The target is an Amphi-Trp domain-containing protein from Haloprofundus, possibly a single domain of it. Its site spans an N-terminal strand, a C-terminal strand and a largely hydrophobic surface formed by a helix and neighbouring strands.

Target sequence: MADKTQSKQERTGPEFAGYLRRIADEFDSGGDVRLSIGNKEVTVHPPESFDTEVSVTERSSKLRGDKETVEITAEWKVK

Starting minibinder, 68 residues: SKEEEFEFRLKTPDGPITLTIIITTSSDGWRRITLRLEYDASSSSSSEIFREFAELALRAFFSRSSRQ

In silico complex, binder last:
């Protein structure tokens, strides 16, 4: 059975953009990447190279209108 | 396996934008990070935040994965 932790937060535009830039910069630096999650921080340790995937999904709904979802996935073996 | 999911919501003039970060660690030793950006595509969108997200995330993720 998988453990799941959820956290929801609202951010201003500049806070959101700054968060994304910091994550991208940490990936680009080759070191550890720190992900802020509510009031805690998760650190991951990506290797020099790892598998990636990008997908785009479009959904149409008479109730919610059209939505686009962009997913970017990075995956690697820890051991 | 363990999964942690974090949702950030941003209100813009073009509607809400949601970023979800999913971190999965499987018991067989794989780590996966997914960034999911969801937004309303039904109106003209001039949101600078979405454009910055797409450009920065793609460059950061793919530039590192292609080097070595």
């Amino acid at each position: 059975m998988a453990d799941k932790t959820q956290s929801k937060q609202e951010r201003t535009g500049p806070e959101f953009a700054g968060y994304l830039r910091r994550i991208a910069d940490e990936f680009d630096s080759g070191g550890d990447v720190r992900l802020s999650i509510g009031n805690k921080e998760v650190t991951v340790h990506p290797p020099e190279s790892f598998d990636t995937e990008v997908s785009v999904t479009e959904r149409s709904s008479k109730l919610r209108g059209d939505k686009e979802t962009v997913e970017i996935t990075a995956e690697w073996k820890v051991k | 396996s363990k999964e942690e999911e974090f949702e950030f919501r941003l209100k813009t003039p073009d509607g809400p934008i949601t970023l979800t970060i999913i971190i999965t660690t499987s018991s067989d030793g794989w780590r996966r990070i997914t960034l999911r950006l969801e937004y309303d595509a039904s109106s003209s969108s001039s949101s600078e935040i979405f454009r910055e997200f797409a450009e920065l995330a793609l460059r950061a993720f793919f530039s590192r994965s292609s080097r070595q």

Binder strand 1 pairs with target D3 to R11, and strand 3 with target D66 to V78. Strand 2 and the binder helix cover hydrophobic target residues such as F16, L20 and F27. Structures and binding changes alike are computer predictions for each variant, not measurements. Each trial modifies the best design so far, called the parent.

Trial 1 is F62H+S65D+Q68M. Binder F62, in the helix, rests against target T52 and V54, while the two loop residues have no lasting contacts. The variant is predicted to bind about as strongly as the parent, which is kept. None of the new residues engages the target steadily, suggesting that the phenylalanine contacts are dispensable here.

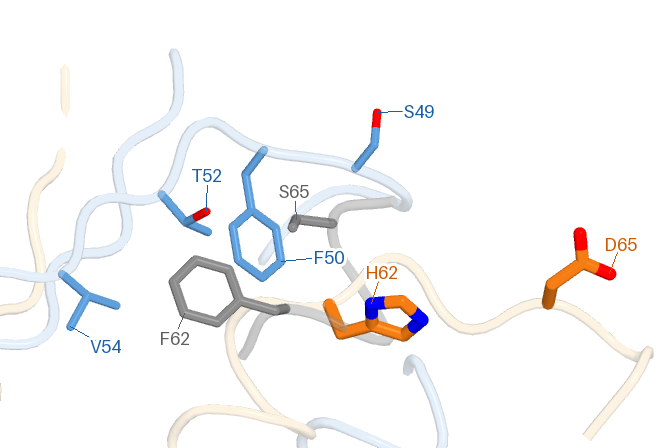
F62H+S65D near target S49, F50, T52 and V54, with old side chains gray, new ones orange and target residues blue. In every panel, a dashed line is a polar contact in that particular model; the text counts only contacts that most of the models share.

Trial 2 is I33V+S42H+F61Y. In strand 3, I33 touches target V44 and W76; loop residue S42 grazes target D66; and helix residue F61 meets target F27 and I72. Predicted affinity is essentially flat, so the parent stays. V33 trades target V44 for L35, and H42 remains peripheral. Y61 only brushes target T52, perhaps because its hydroxyl suits the hydrophobic patch poorly.

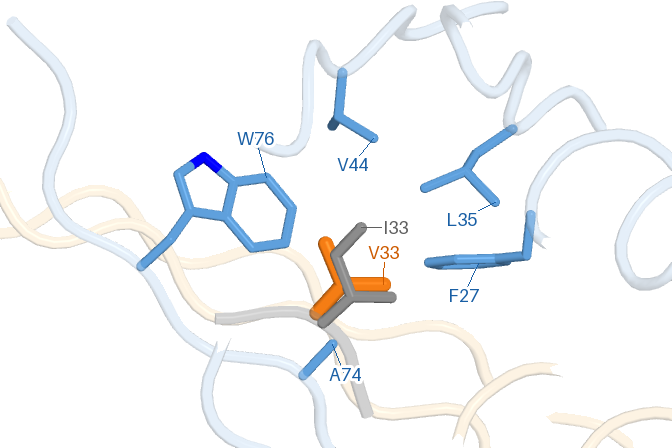
I33V among target F27, L35, V44, A74 and W76.

Trial 3 is R9F+L35M. Both binder strand residues make backbone hydrogen bonds, R9 to target Q9 and R11, and L35 to target I72. Benchmarked against the parent, the variant ranks about equally for predicted binding and is set aside. The bonds persist and F9 adds contact with target K8. Strand pairing seems to tolerate these side-chain changes.

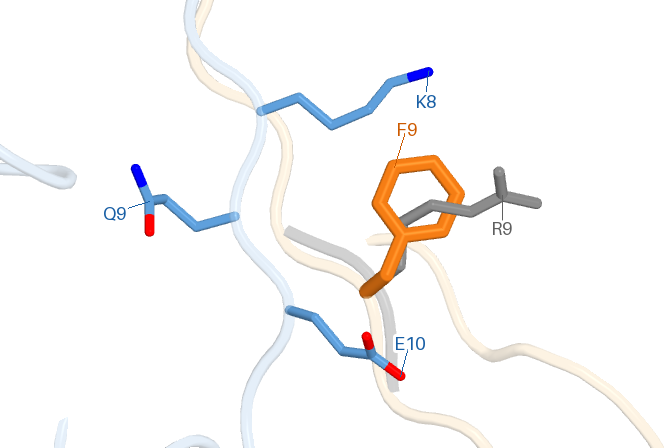
R9F beside target K8, Q9 and E10.

Trial 4 is F6D+L10V+R31W. In strand 1, F6 touches target I37, and L10 touches target R11 and F16. In strand 3, R31 lies against target V44 and W76. As far as modelled binding goes, the set is neutral and is not kept. D6 hydrogen-bonds to target S7 and G38, V10 retains target F16, and W31 extends to target V42 and V78. Binder F50 loses target V70, so gains and losses may cancel.

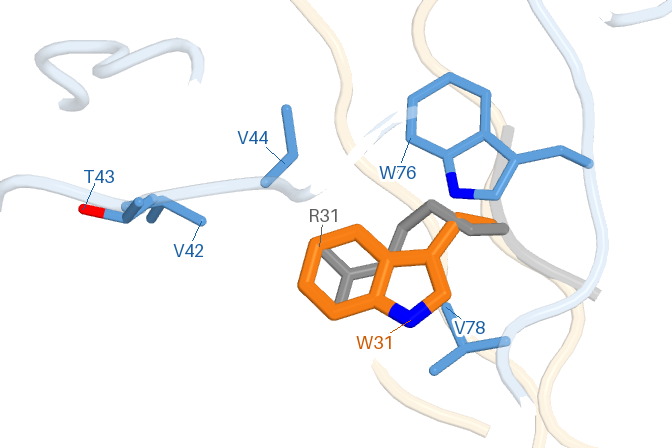
R31W with target V42, V44, W76 and V78.

Trial 5 is K11S+Y39V+F50L. Strand 1 residue K11 skims target E10, strand 3 residue Y39 packs and hydrogen-bonds with target E68, and binder helix residue F50 touches target V70. Following these substitutions, the modelled complex is about equally stable, and the parent stays. S11 hydrogen-bonds to target E10, V39 keeps only its backbone pairing, and L50 contacts target E68 and V70. Neither ring appears essential in this combination.

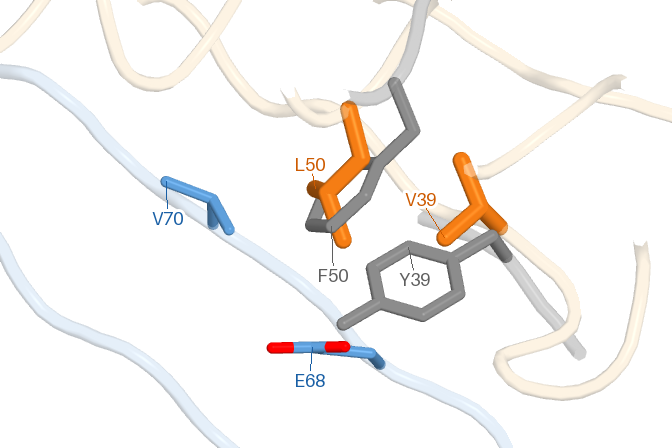
Y39V+F50L next to target E68 and V70.

Trial 6 is F6A+F8Q+R31Q. Binder F6 contacts target I37, its strand neighbour F8 covers target Q9, F16 and Y19, and R31 meets target V44 and W76. The variant is predicted to bind more strongly and becomes the parent. A6 still reaches target I37. Q8 hydrogen-bonds to target R11 while staying against F16 and Y19, and Q31 adds hydrogen bonds to target W76 and the H45 backbone. Glutamine plausibly suits these sites by combining packing with polar bonds, though no single substitution can take the credit.

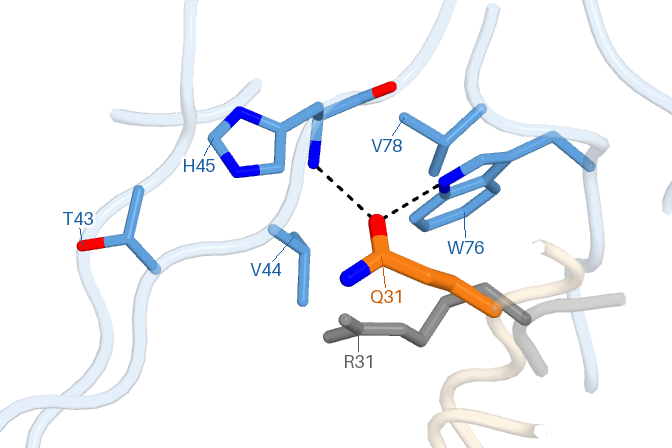
R31Q with target V44, H45, W76 and V78.

Trial 7 is D40E+F61L. In strand 3, D40 makes only glancing contact with target D66 and K67, while F61 sits among target F27, F50, T52, I72 and A74. Predicted affinity goes up, and both substitutions carry forward. The longer E40 forms a salt bridge with target R64 and lies against K67, and L61 keeps target F27 and I72. Either the extra reach or an easier fit for the helix could be responsible.

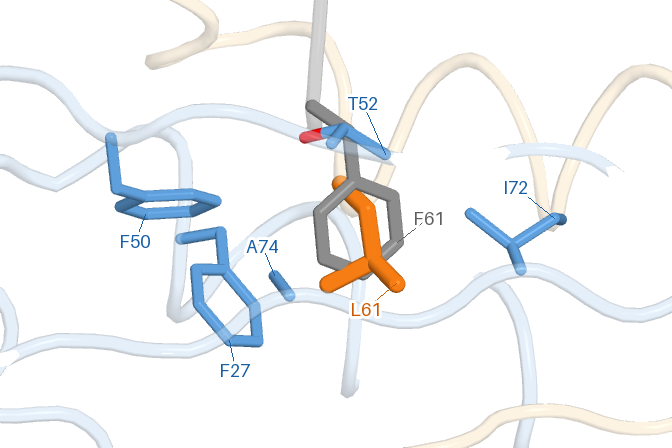
F61L among target F27, F50, T52, I72 and A74.

Trial 8 is I33V+S66K. Binder I33 now touches target F27 and W76. S66, in the binder's tail, pairs with the backbone of target F50 and hydrogen-bonds to target D51. Against the parent, the variant ranks lower for predicted binding and is dropped. V33 keeps its partners and adds target L35 and V44, but K66 loses both bonds. Since I33V is tolerated in trial 2, the tail is the likelier cause.

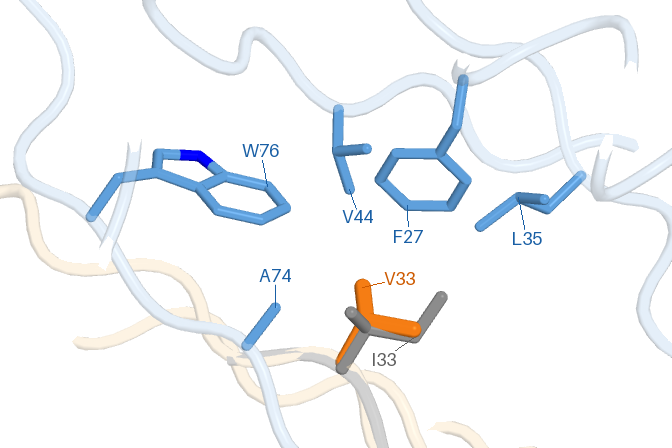
I33V surrounded by target F27, L35, V44 and W76.

Trial 9 is A41Y+S46Y+L61W. Strand 3 residue A41 pairs with target D66, loop residue S46 has no regular partner, and L61 contacts target F27 and I72. For predicted binding the set is detrimental, and the parent stays. Y41 keeps the pairing, Y46 remains free, and W61 adds target A74. Binder helix residues F53, L56 and A60 each lose a contact, so the bulky indole may displace the helix.

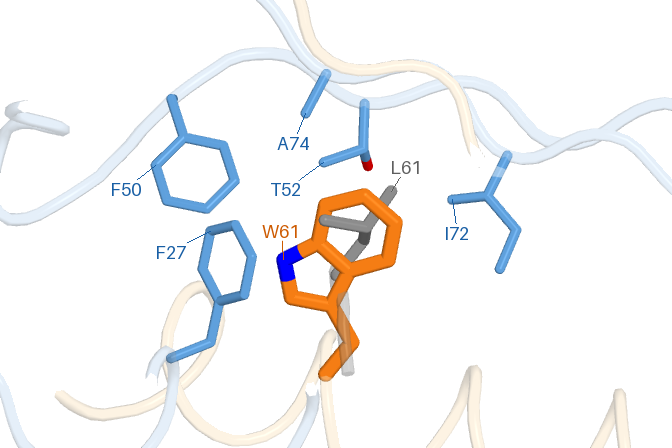
L61W among target F27, F50, T52, I72 and A74.

Trial 10 is E3V+S66K. In strand 1, E3 pairs with target D3 and T5 and leans on K4, while S66 holds target F50 and D51. With these substitutions, the complex is predicted to be less stable, so neither is kept. V3 preserves the glutamate's contacts, whereas K66 has no lasting ones. This again points to the tail.

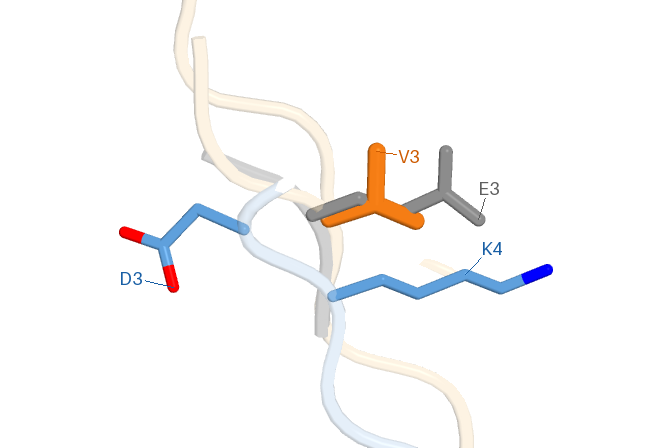
E3V beside target D3 and K4.

Trial 11 is S45R+S66Q. Loop residue S45 has no consistent target contact, and S66 bonds to target F50 and D51. The variant is expected to bind less strongly than the parent and is discarded. Neither new residue engages the target. Neutral glutamine loses the same bonds as lysine, suggesting that the position needs serine's small size or hydroxyl.

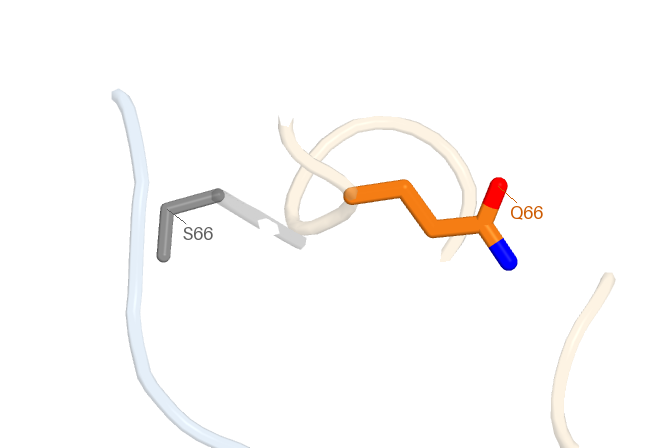
S66Q, with the old binder laid onto the new pose and no target residue close enough to draw.

Trial 12 is I33W+E40Y+S65T. Binder I33 touches target F27 and W76, E40 forms its salt bridge with target R64, and S65 skims target S49, F50 and T52. Predicted affinity falls sharply, and the parent stays. W33 adds target L35, Y40 keeps packing but cannot form the bridge, and T65 remains marginal. Binder strand 2 loses contact with target I37, and binder L37 with target F16. Crowding by tryptophan is a plausible cause, possibly compounded by the lost charge.

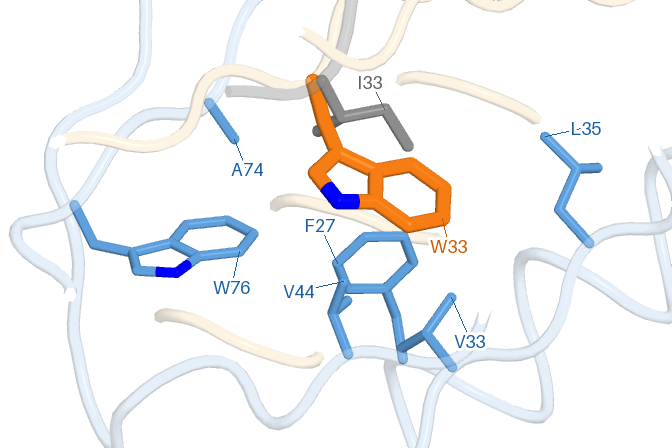
I33W among target F27, V33, L35, V44 and W76.

Trial 13 is E4Y+I21M+F53L. In strand 1, E4 hydrogen-bonds to target T5 and lies on I37 and V42. In strand 2, I21 meets target Y19, I23 and I37, and helix residue F53 covers target F16, A17 and L20. Compared with the parent, the variant ranks higher for predicted binding and replaces it. Y4 and L53 keep their predecessors' neighbours, and M21 settles against target I23 and L35. Tyrosine may suit its hydrophobic surroundings better than glutamate, and flexible methionine may fit the core better, but their effects are not separated. The gain comes despite losing the salt bridge from binder E40.

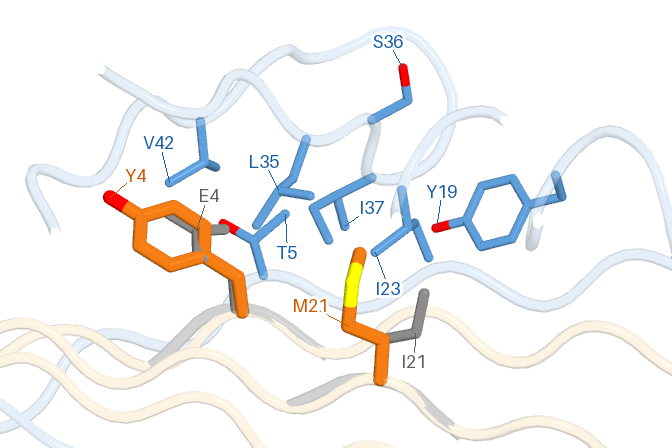
E4Y+I21M with target T5, Y19, I23, L35, I37 and V42.

Trial 14 is E5D+R36V. Both strand residues form salt bridges, E5 with target K4 and R36 with target E71. Where predicted binding is concerned, the pair is neutral and is not adopted. Both bridges disappear, but D5 keeps its backbone pairing and V36 still touches target E71. These charge pairs seem to contribute little, as is common for exposed salt bridges.

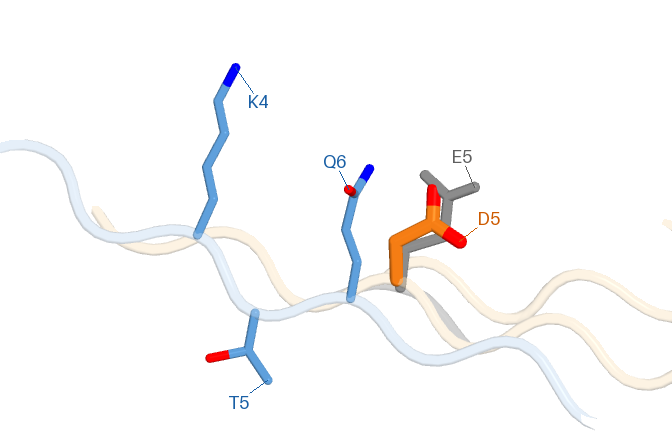
E5D beside target K4, T5 and Q6.

Trial 15 is R32K+F50L. In strand 3, R32 lies across target T73 and E75, and binder F50 contacts target E68 and V70. After these substitutions, the modelled complex is far less stable, and the parent stays. K32 keeps the same partners, but L50 disengages and binder L53 loses target F16, A17 and L20, suggesting a shifted helix. F50L is tolerated in trial 5, so the cause may be its new context, which includes the smaller L53, or R32K.

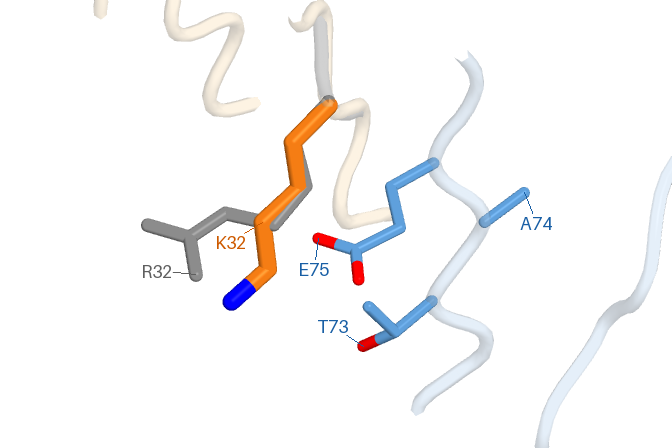
R32K beside target T73, A74 and E75.

Trial 16 is Q8R+L61V. Binder Q8 hydrogen-bonds to target R11 and touches F16 and Y19, while L61 meets target F27 and I72. The variant is computed to bind less strongly than the parent and is dropped. R8 brings a positive charge close to target R11 and loses the hydrogen bond, and the shorter V61 no longer reaches target F27. Repulsion and underpacking may both contribute.

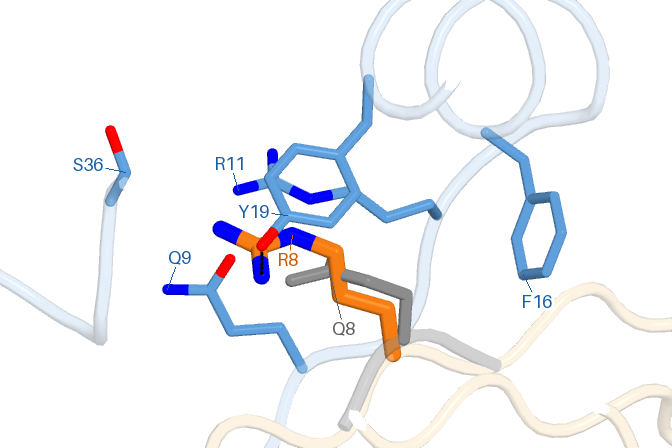
Q8R near target Q9, R11, F16 and Y19.

Trial 17 is R32M+L56F. Binder R32 rests on target T73 and E75, and helix residue L56 on target L20 and R21. Predicted affinity drops steeply, so the parent is kept. M32 retains both neighbours, but F56 has no steady partner, and binder F50 and L53 lose contacts. The larger ring may unseat the helix. However, trial 15 also replaces R32, so the arginine may matter in a way its contacts do not explain.

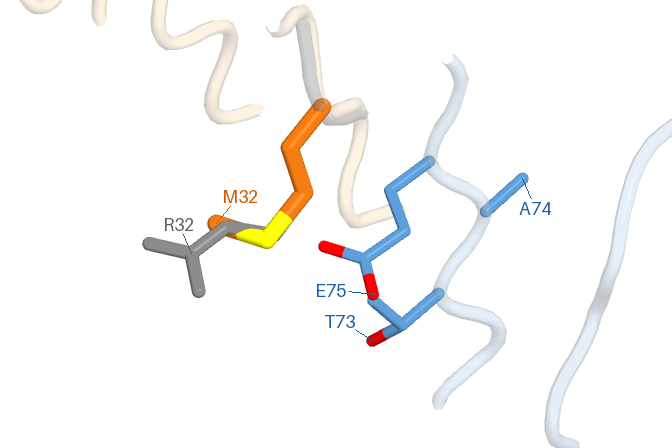
R32M beside target T73, A74 and E75.

The best design is the trial 13 variant, which carries E4Y+F6A+F8Q+I21M+R31Q+D40E+F53L+F61L and ranks far above the start for predicted binding.

Final sequence: SKEYEAEQRLKTPDGPITLTMIITTSSDGWQRITLRLEYEASSSSSSEIFRELAELALRALFSRSSRQ

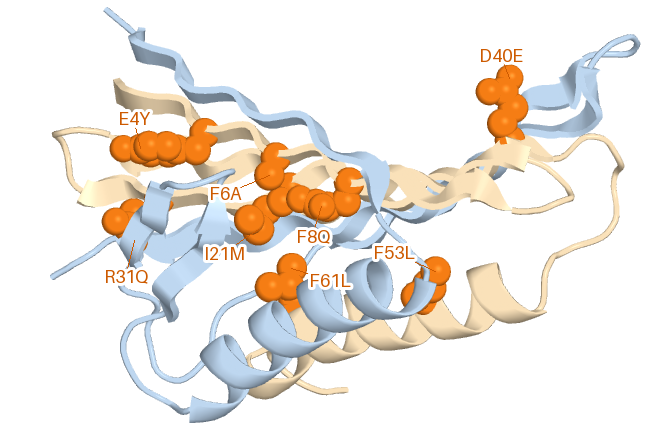
The whole final complex, with the target pale blue, the binder pale orange and side chains that differ from the start as orange spheres.

The predictions favor a binder that pairs its backbone with both terminal strands of the target and covers the hydrophobic surface between them. They favor glutamine at binder positions 8 and 31, to pack and hydrogen-bond near target R11 and W76. Tyrosine at 4 and methionine at 21 suit the patch around target L35, I37 and V42, while alanine suffices at 6. The preferred binder helix has phenylalanine at 50 and leucines at 53, 56 and 61, and serine at 66 ties the tail to target F50 and D51. All these preferences are inferred from combined substitutions.

The predictions argue against tryptophan at binder positions 33 and 61, phenylalanine at 56, valine at 61, a positive charge at 8 and long side chains at 66. Binder R32 is safest left in place. Individual salt bridges along the strands appear less important than a well-seated helix and an anchored tail.